# Substitutions in an antibody Fv against a DUF2917 protein

The target is a DUF2917 domain-containing protein from Burkholderiales.

Target sequence: MLQLPTPLVLQLSDGQLLRWTQAMAVTLRVIAGRVWVTRPGDPDDHFLDAGDQLKIDARSRALIGAEGEARVAVDAA

Starting Fv, numbered sequentially along each chain: VH: QVKLVQSGAEVKKPGASVKVSCKASGYTFKKSVIAWVRQAPGQGLEWIGEIATKRGAKNYAQKFQGRATMTADTSTSTVYMELSSLRSEDTAVYYCARVSRRELVLDVWGQGTTVTVSS VL: DIQMTQSPSSLSASVGDRVTITCQASQDIDDLLNWYQQKPGKAPKLLIYYANKLQSGVPSRFSGSGSGTDYTFTISSLQPEDIATYYCQQDDLFPMTFGGGTKVEIK

This is the structural model for those sequences.
Amino acid sequence: MLQLPTPLVLQLSDGQLLRWTQAMAVTLRVIAGRVWVTRPGDPDDHFLDAGDQLKIDARSRALIGAEGEARVAVDAA
Amino acid sequence: QVKLVQSGAEVKKPGASVKVSCKASGYTFKKSVIAWVRQAPGQGLEWIGEIATKRGAKNYAQKFQGRATMTADTSTSTVYMELSSLRSEDTAVYYCARVSRRELVLDVWGQGTTVTVSS
Amino acid sequence: DIQMTQSPSSLSASVGDRVTITCQASQDIDDLLNWYQQKPGKAPKLLIYYANKLQSGVPSRFSGSGSGTDYTFTISSLQPEDIATYYCQQDDLFPMTFGGGTKVEIK
Repeated sequence: MLQLPTPLVLQLSDGQLLRWTQAMAVTLRVIAGRVWVTRPGDPDDHFLDAGDQLKIDARSRALIGAEGEARVAVDAA
Repeated sequence: QVKLVQSGAEVKKPGASVKVSCKASGYTFKKSVIAWVRQAPGQGLEWIGEIATKRGAKNYAQKFQGRATMTADTSTSTVYMELSSLRSEDTAVYYCARVSRRELVLDVWGQGTTVTVSS
Repeated sequence: DIQMTQSPSSLSASVGDRVTITCQASQDIDDLLNWYQQKPGKAPKLLIYYANKLQSGVPSRFSGSGSGTDYTFTISSLQPEDIATYYCQQDDLFPMTFGGGTKVEIK
């Protein structure tokens, strides 16, 4: 189980894809840039711009892709 | 029915590059993620990276960062993986596989492409 | 990277035997472990995901169990078509890593 210090800020380069496989629930909060997020069982990608948030439930997985340079905070749910 | 068909076998010399293709059919290519996995002779499986086909977002294992390049062509529903600066230890069967949307597991695999690097 | 230690490396058993393969992760992987079957000259095929969930279309004689660092794959009654190499794979920590494989043969 990956333990993450909070606050955690992810730096994503243009075109970077990140797997998110954390057991605990988190809220992704976009500080800068634009990302898209996929979740298991969700038919559509969730596009997030700066200021947007998305909750990822416990034991859920996601793929996060960056459009341009992006910074994403990971907060405890 | 979901199917991944890969390009044919390649023989290369050390220092060359190889580009393997993986053509998808039977599902929505634009909303998919394709992973690449290789298997050296008599050895296990090694994950190389994955590409989200919609915008080309990529994730490479650190071992392959800088040598592997994945691209997607939505007009032909094809993903490519190029490996540069080939060495004899790159001799392997290279597989593409679909990452399932619900489980994020490798649920459909291509038939494999044998790449042989010999001097 | 998470190391996956799989045992045994090979085994030989009779049709109808119960076959057990183990896989040990170098750290807790929170049940994010998959099992694949690979027949000679063919691509791997997913059998079990999330430690114990059976992939659609896979015979019920295949099963998985375990937690934490220790996982087990079982064929309850070995059939001739089960001749293959079996691999475990973790999906908890990037990059995904595979066990070394277990070659299963019929006596």

Every structure, gain, loss and neutral effect described here is a computational estimate, not a measurement.

## Heavy A57T

With heavy A57T, the modelled interface deteriorates. In CDR-H2, the alanine rests against target L17, whereas the threonine variant cannot be placed reliably on the target. A branched, polar side chain may fit this spot poorly. The starting design remains the reference, on which variants are built until one surpasses it.

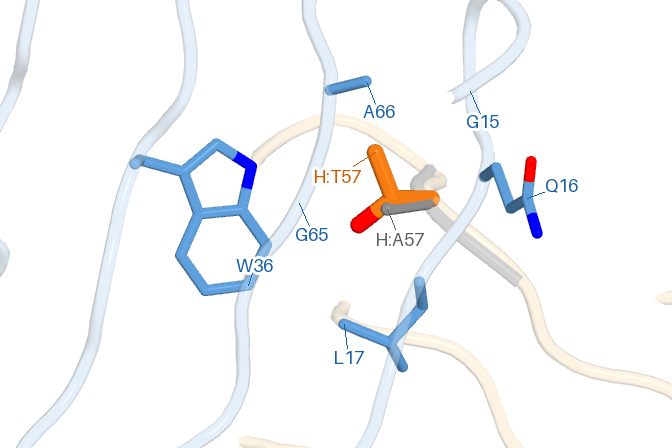
Heavy A57T near target L17 and W36, with the old side chain gray, the new one orange and target residues blue. Only one of the repeated predictions is pictured each time, with dashes for its possible hydrogen bonds; the text counts only contacts that most of the models share.

## Heavy A52S and N59P, light D30R and Y50V

The predicted effect of these four substitutions is negative. In the reference, heavy A52 touches target L17 and W36, and heavy N59 also meets target L17. Light D30 pairs with target R59, and light Y50 hydrogen-bonds to target R61. Repulsion between light R30 and target R59 is plausible, but the variant's placement is too uncertain to identify a cause.

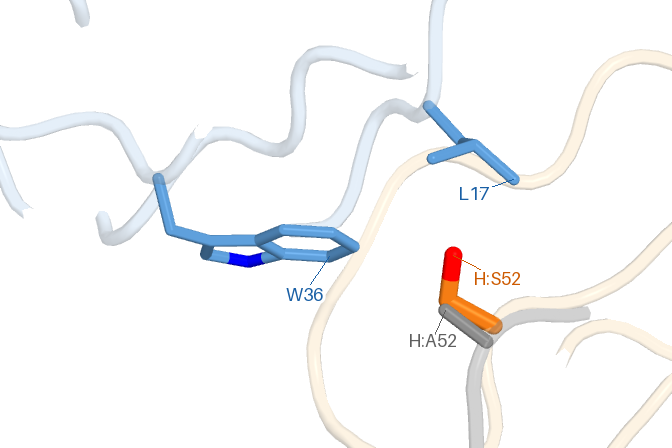
Heavy A52S laid onto the reference pose, beside target L17 and W36.

## Light D92N

Light D92N leaves predicted affinity about the same and is not kept. Both residues hydrogen-bond to target T21 through their backbone, which may explain why removing the charge matters little. Light D30 also gains a contact with target A23.

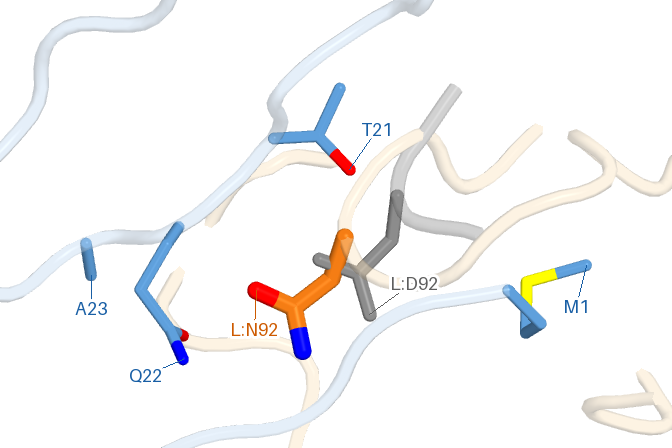
Light D92N beside target T21, Q22 and A23.

## Heavy F29V, V33L and R55Y, light L32Y

This combination is level with the reference by the score and is set aside. Heavy R55Y trades a salt bridge to target E67 for packing against target W36, D45 and F47, with a hydrogen bond to that aspartate. Heavy 33 still meets target L63, light 32 still meets target R61, and heavy 29 makes no lasting contact either way. Salt bridges from heavy K31 to target D44 and light D91 to target R19 disappear, perhaps offsetting the new packing.

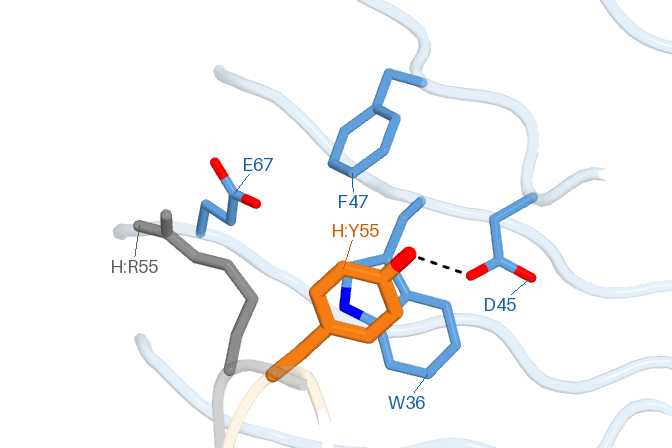
Heavy R55Y among target W36, D45, F47 and E67.

## Light F94Y

Predicted affinity increases with light F94Y, and this variant becomes the reference. The CDR-L3 phenylalanine has no stable partner, but tyrosine lies against target L18 and R19 and hydrogen-bonds to the latter's backbone. The added hydroxyl probably anchors the ring. Meanwhile, light L32 gains contact with target T21, and heavy V33 loses its packing against target L63.

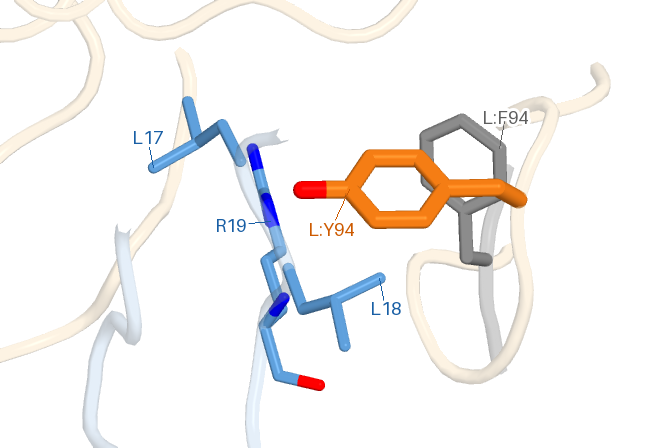
Light F94Y alongside target L17, L18 and R19.

## Heavy E103D

Heavy E103D makes the modelled interaction stronger and is carried forward. This CDR-H3 residue hydrogen-bonds through its backbone to target R61 both before and after, so the contacts do not explain the gain. Aspartate keeps the charge on a shorter, less flexible side chain, which might help settle the loop.

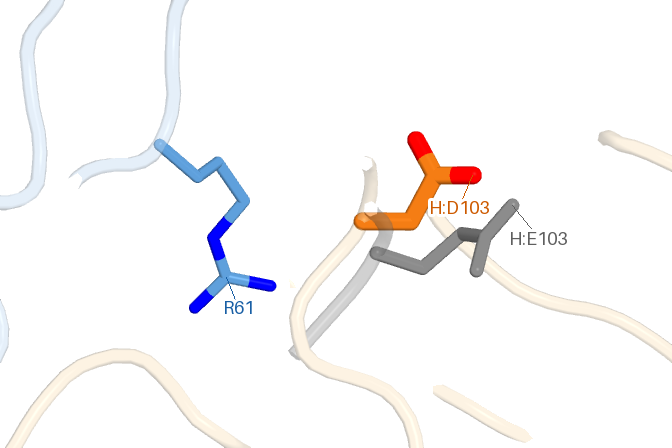
Heavy E103D next to target R61.

## Heavy R55Y, light L32Y

Pairing heavy R55Y with light L32Y gives a variant that is inferior by the score. Heavy Y55 again reaches target W36, D45 and F47, but the arginine in this reference already covers both aromatic residues. Light Y32 keeps the leucine's contacts with target T21 and R61. The little that is added may not repay the lost salt bridges, from heavy R55 to target E67 and heavy K31 to target D44.

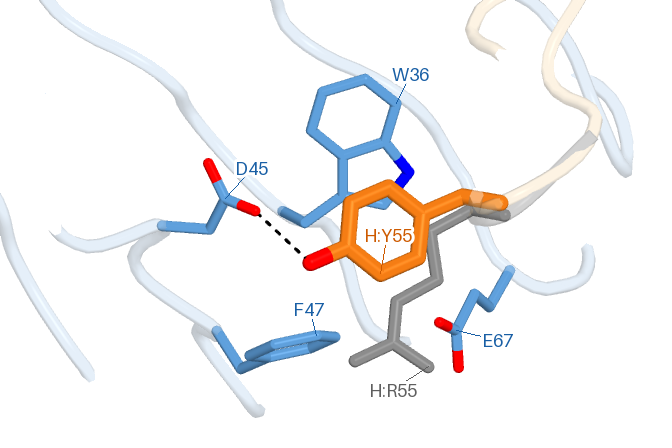
Heavy R55Y with target W36, D45, F47 and E67.

## Heavy E50M

Predicted affinity decreases with heavy E50M. The CDR-H2 glutamate touches target L17 and forms a salt bridge with target R19. Methionine contacts target L17 and L63 but cannot pair with a charge. The binder shifts, gaining packing elsewhere while heavy R55 loses target W36 and E67. The glutamate's charge pair therefore seems to help position the antibody.

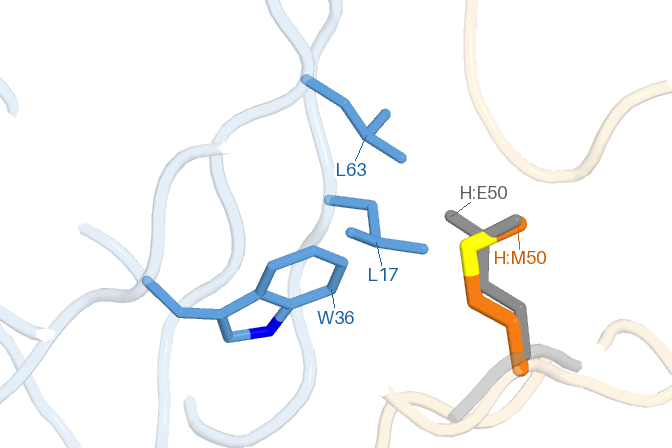
Heavy E50M near target L17, W36 and L63, with the old binder laid onto the new pose.

## Heavy A52F

On its own, heavy A52F has a neutral predicted effect and is not retained. The ring keeps the alanine's contacts with target L17 and W36 and extends to target T38 and L63. Heavy K54 and R55 now pair with target D45. However, salt bridges to target D44 and E67 vanish, as does the bond from heavy D103 to target R61, so gains and losses may cancel.

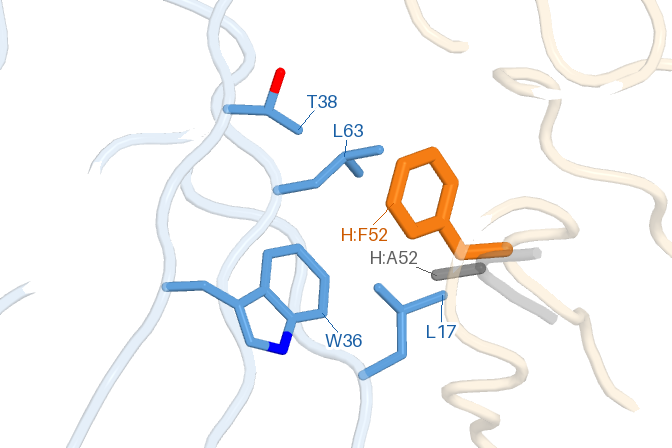
Heavy A52F among target L17, W36, T38 and L63.

## Heavy V33G and L104F, light L32A and D91Y

Under these substitutions the modelled interface deteriorates sharply. Heavy F104 keeps the leucine's backbone bond to target R19 but stops packing against it, spreading toward target T38, R39 and P40. Light D91Y exchanges a salt bridge and backbone bond with target R61 for a backbone bond to target R19. Heavy G33 loses the valine's faint contacts, and light A32 only grazes target R61, where leucine lies against target T21 and R61. Lost packing and charge pairing could both contribute, but no substitution is isolated.

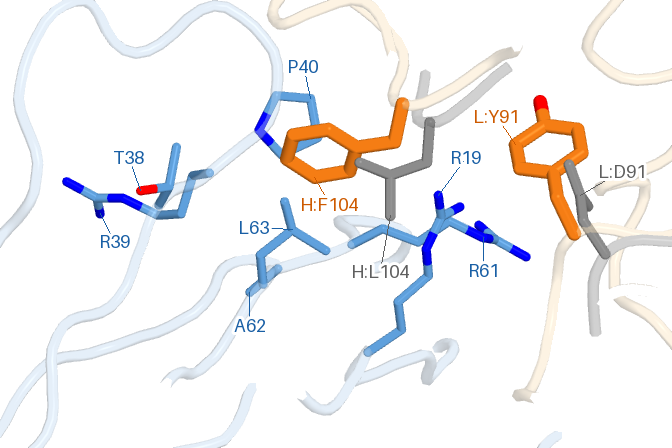
Heavy L104F and light D91Y with target residues including R19, P40, R61 and L63.

## Heavy K58R and L104F, light Y50R and Y94V

The modelled interaction gets weaker with this set. Heavy R58 preserves the backbone pairing with target G15 and L17, while light R50 loses the tyrosine's marginal contact with target R59. The clearest changes surround target R19: heavy F104 no longer engages it, light V94 touches it without the tyrosine's hydrogen bond, and light M96 loses contact. A looser hold on this arginine is a plausible cause.

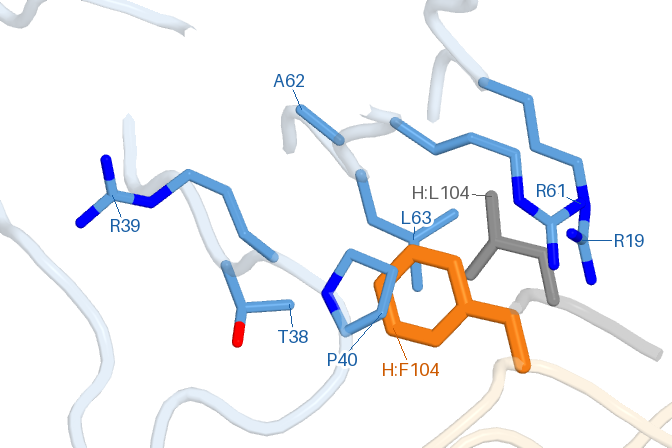
Heavy L104F with target R19, T38 to P40 and R61 to L63.

## Heavy A52F and R55Y

Together, heavy A52F and R55Y are superior by the score and enter the reference. Heavy F52 adds target T38 and L63 to the alanine's contacts. Heavy Y55 gives up target E67, stays against target W36 and F47, and hydrogen-bonds to target D45, which also attracts heavy K31 and K54.

Heavy A52F alone is neutral, so the tyrosine makes the difference here. Since heavy R55Y brings no gain in its earlier combinations, the two rings may cooperate around target W36, although the tyrosine is never tested alone.

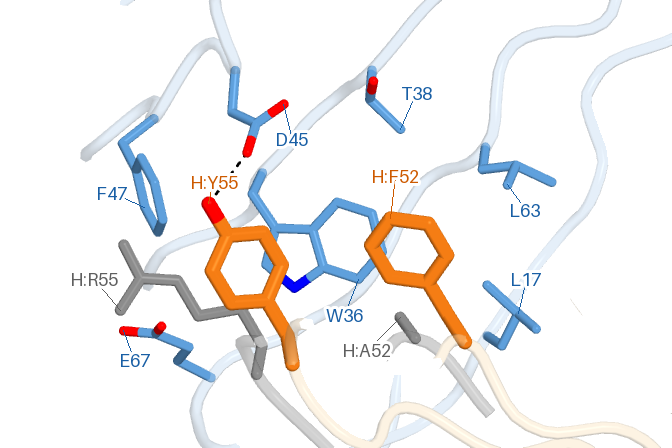
Heavy A52F and R55Y with target residues including W36, D45, F47 and L63.

## Heavy D103L, light Y94E

With heavy D103L and light Y94E, predicted affinity decreases greatly. Heavy 103 only brushes target R61 in either form. Light E94 forms a salt bridge with target R19, as does light D91, but the tyrosine's packing along target L18 and R19 and its hydrogen bond are gone. Heavy N59 also loses its bond to target L17. Charge pairing may be a poor replacement for the ring, though the heavy substitution could share responsibility.

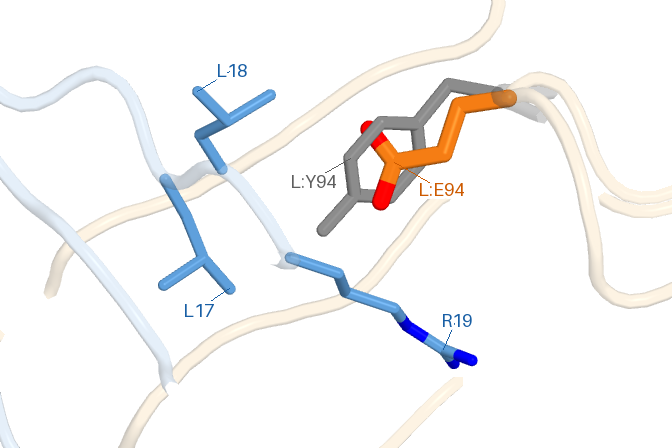
Light Y94E beside target L17, L18 and R19.

## Heavy K30T and V33L, light L32Y and D92L

The modelled interface improves with these four substitutions, and all pass into the reference. Marginal contacts become steady: heavy L33 reaches target L63, light Y32 lies against target T21, and the backbone of light L92 hydrogen-bonds to that threonine. Heavy 30 has no stable partner before or after.

CDR-H3 also gains contacts with target T38, R61 and L63, although light Y94 loses its hydrogen bond. Larger side chains at heavy 33 and light 32 may close small gaps, but the credit belongs to the group.

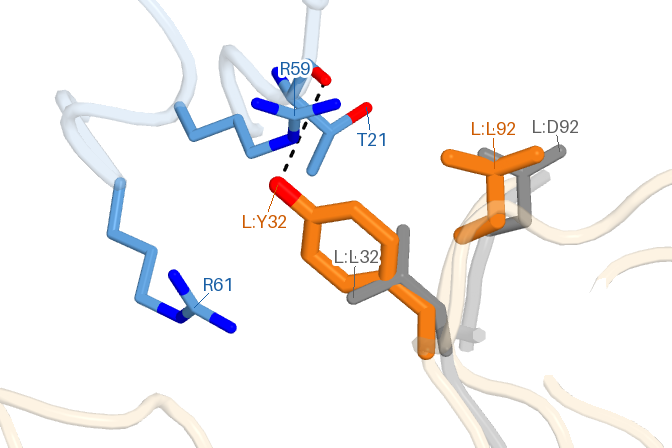
Light L32Y and D92L near target T21, R59 and R61.

## Heavy R102K, light D30G

Heavy R102K with light D30G has a negative predicted effect. Heavy 102 skims the target loop around P40 as either arginine or lysine. Glycine at light 30 removes the salt bridge to target R59, the most direct loss and a likely contributor. Heavy R101 also loses a hydrogen bond to target T38, so the cause may lie in both chains.

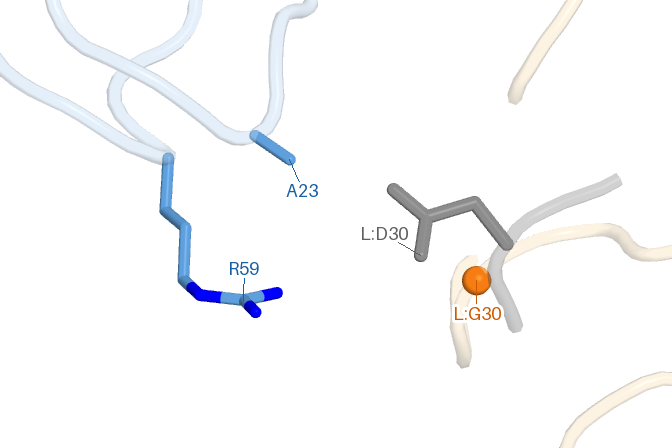
Light D30G near target A23 and R59.

## Heavy S100I

Heavy S100I makes the modelled interaction weaker. Neither side chain holds a contact with the target, but neighbouring heavy R101 rearranges, giving up hydrogen bonds to target T38 and packing against target P40 while engaging target D42 and D45. The bulky isoleucine may act indirectly by reshaping CDR-H3.

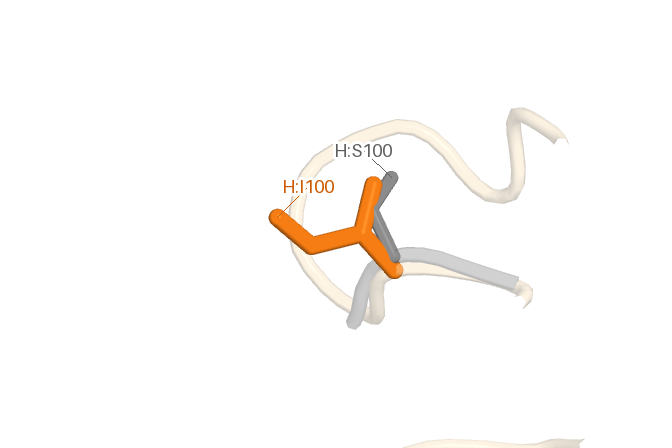
Heavy S100I, with the old binder laid onto the new pose and no target residue close enough to draw.

## Light Y32P

The light Y32P variant is inferior by the score. Proline loses the tyrosine's contact with target T21, and its constrained backbone may distort CDR-L1. Light D31 replaces light D30 as the partner of target R59, and light Y50 engages target R61. Heavy D103 loses its bond to target R61, and heavy L104 its packing against target L63.

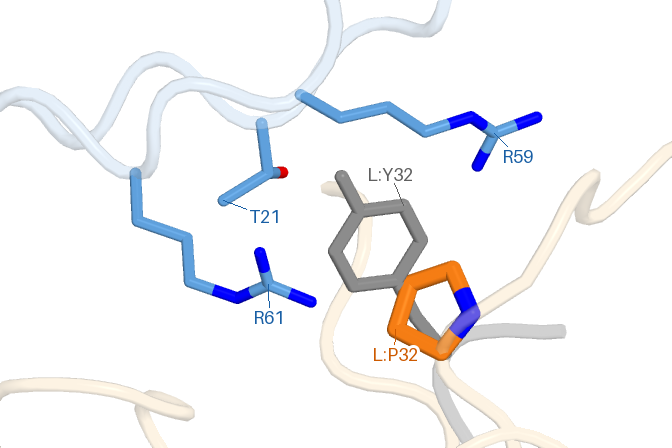
Light Y32P with target T21, R59 and R61.

## The resulting design

The best design overall carries heavy K30T, V33L, A52F, R55Y and E103D with light L32Y, D92L and F94Y. It is far superior to the start by the score, and its interface is predicted with confidence.

Final sequence: VH: QVKLVQSGAEVKKPGASVKVSCKASGYTFTKSLIAWVRQAPGQGLEWIGEIFTKYGAKNYAQKFQGRATMTADTSTSTVYMELSSLRSEDTAVYYCARVSRRDLVLDVWGQGTTVTVSS VL: DIQMTQSPSSLSASVGDRVTITCQASQDIDDYLNWYQQKPGKAPKLLIYYANKLQSGVPSRFSGSGSGTDYTFTISSLQPEDIATYYCQQDLLYPMTFGGGTKVEIK

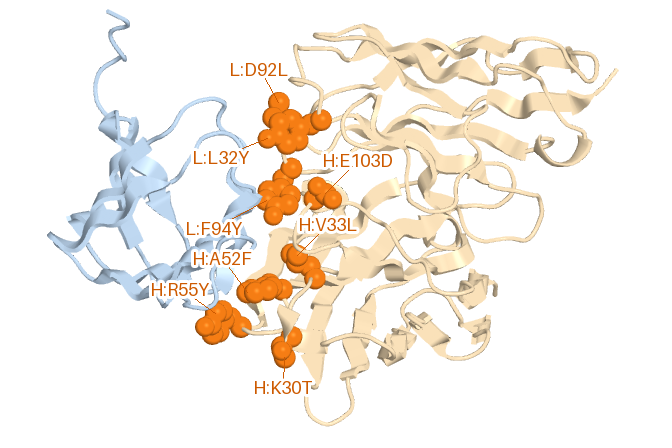
The final complex, with the target pale blue, the binder pale orange and side chains that differ from the start as orange spheres.

## What this target wants from a binder

The predictions favor covering the target's strand residues L17, W36, F47 and L63 with aromatic rings at heavy 52 and 55 together, flanked by leucine at heavy 33 and a small alanine at heavy 57. The backbone of heavy 58 pairs with target G15 and L17 as either lysine or arginine.

Around target R19, they favor glutamate at heavy 50 and tyrosine at light 94. In CDR-H3, the preferred model has serine at heavy 100, arginine at 101, aspartate at 103 and leucine at 104, with the last three engaging target R61. It also sets light Y32 against target T21, light D30 against target R59 and heavy K54 against target D45.

The predictions argue against removing the charge at heavy 50, placing threonine at heavy 57 or isoleucine at heavy 100, and putting proline at light 32. Phenylalanine at heavy 104 and replacements for light D30 or Y94 are also disfavored, though only in combinations. Extra contacts alone do not ensure higher predicted affinity, so each should be weighed against the packing and polar bonds it displaces.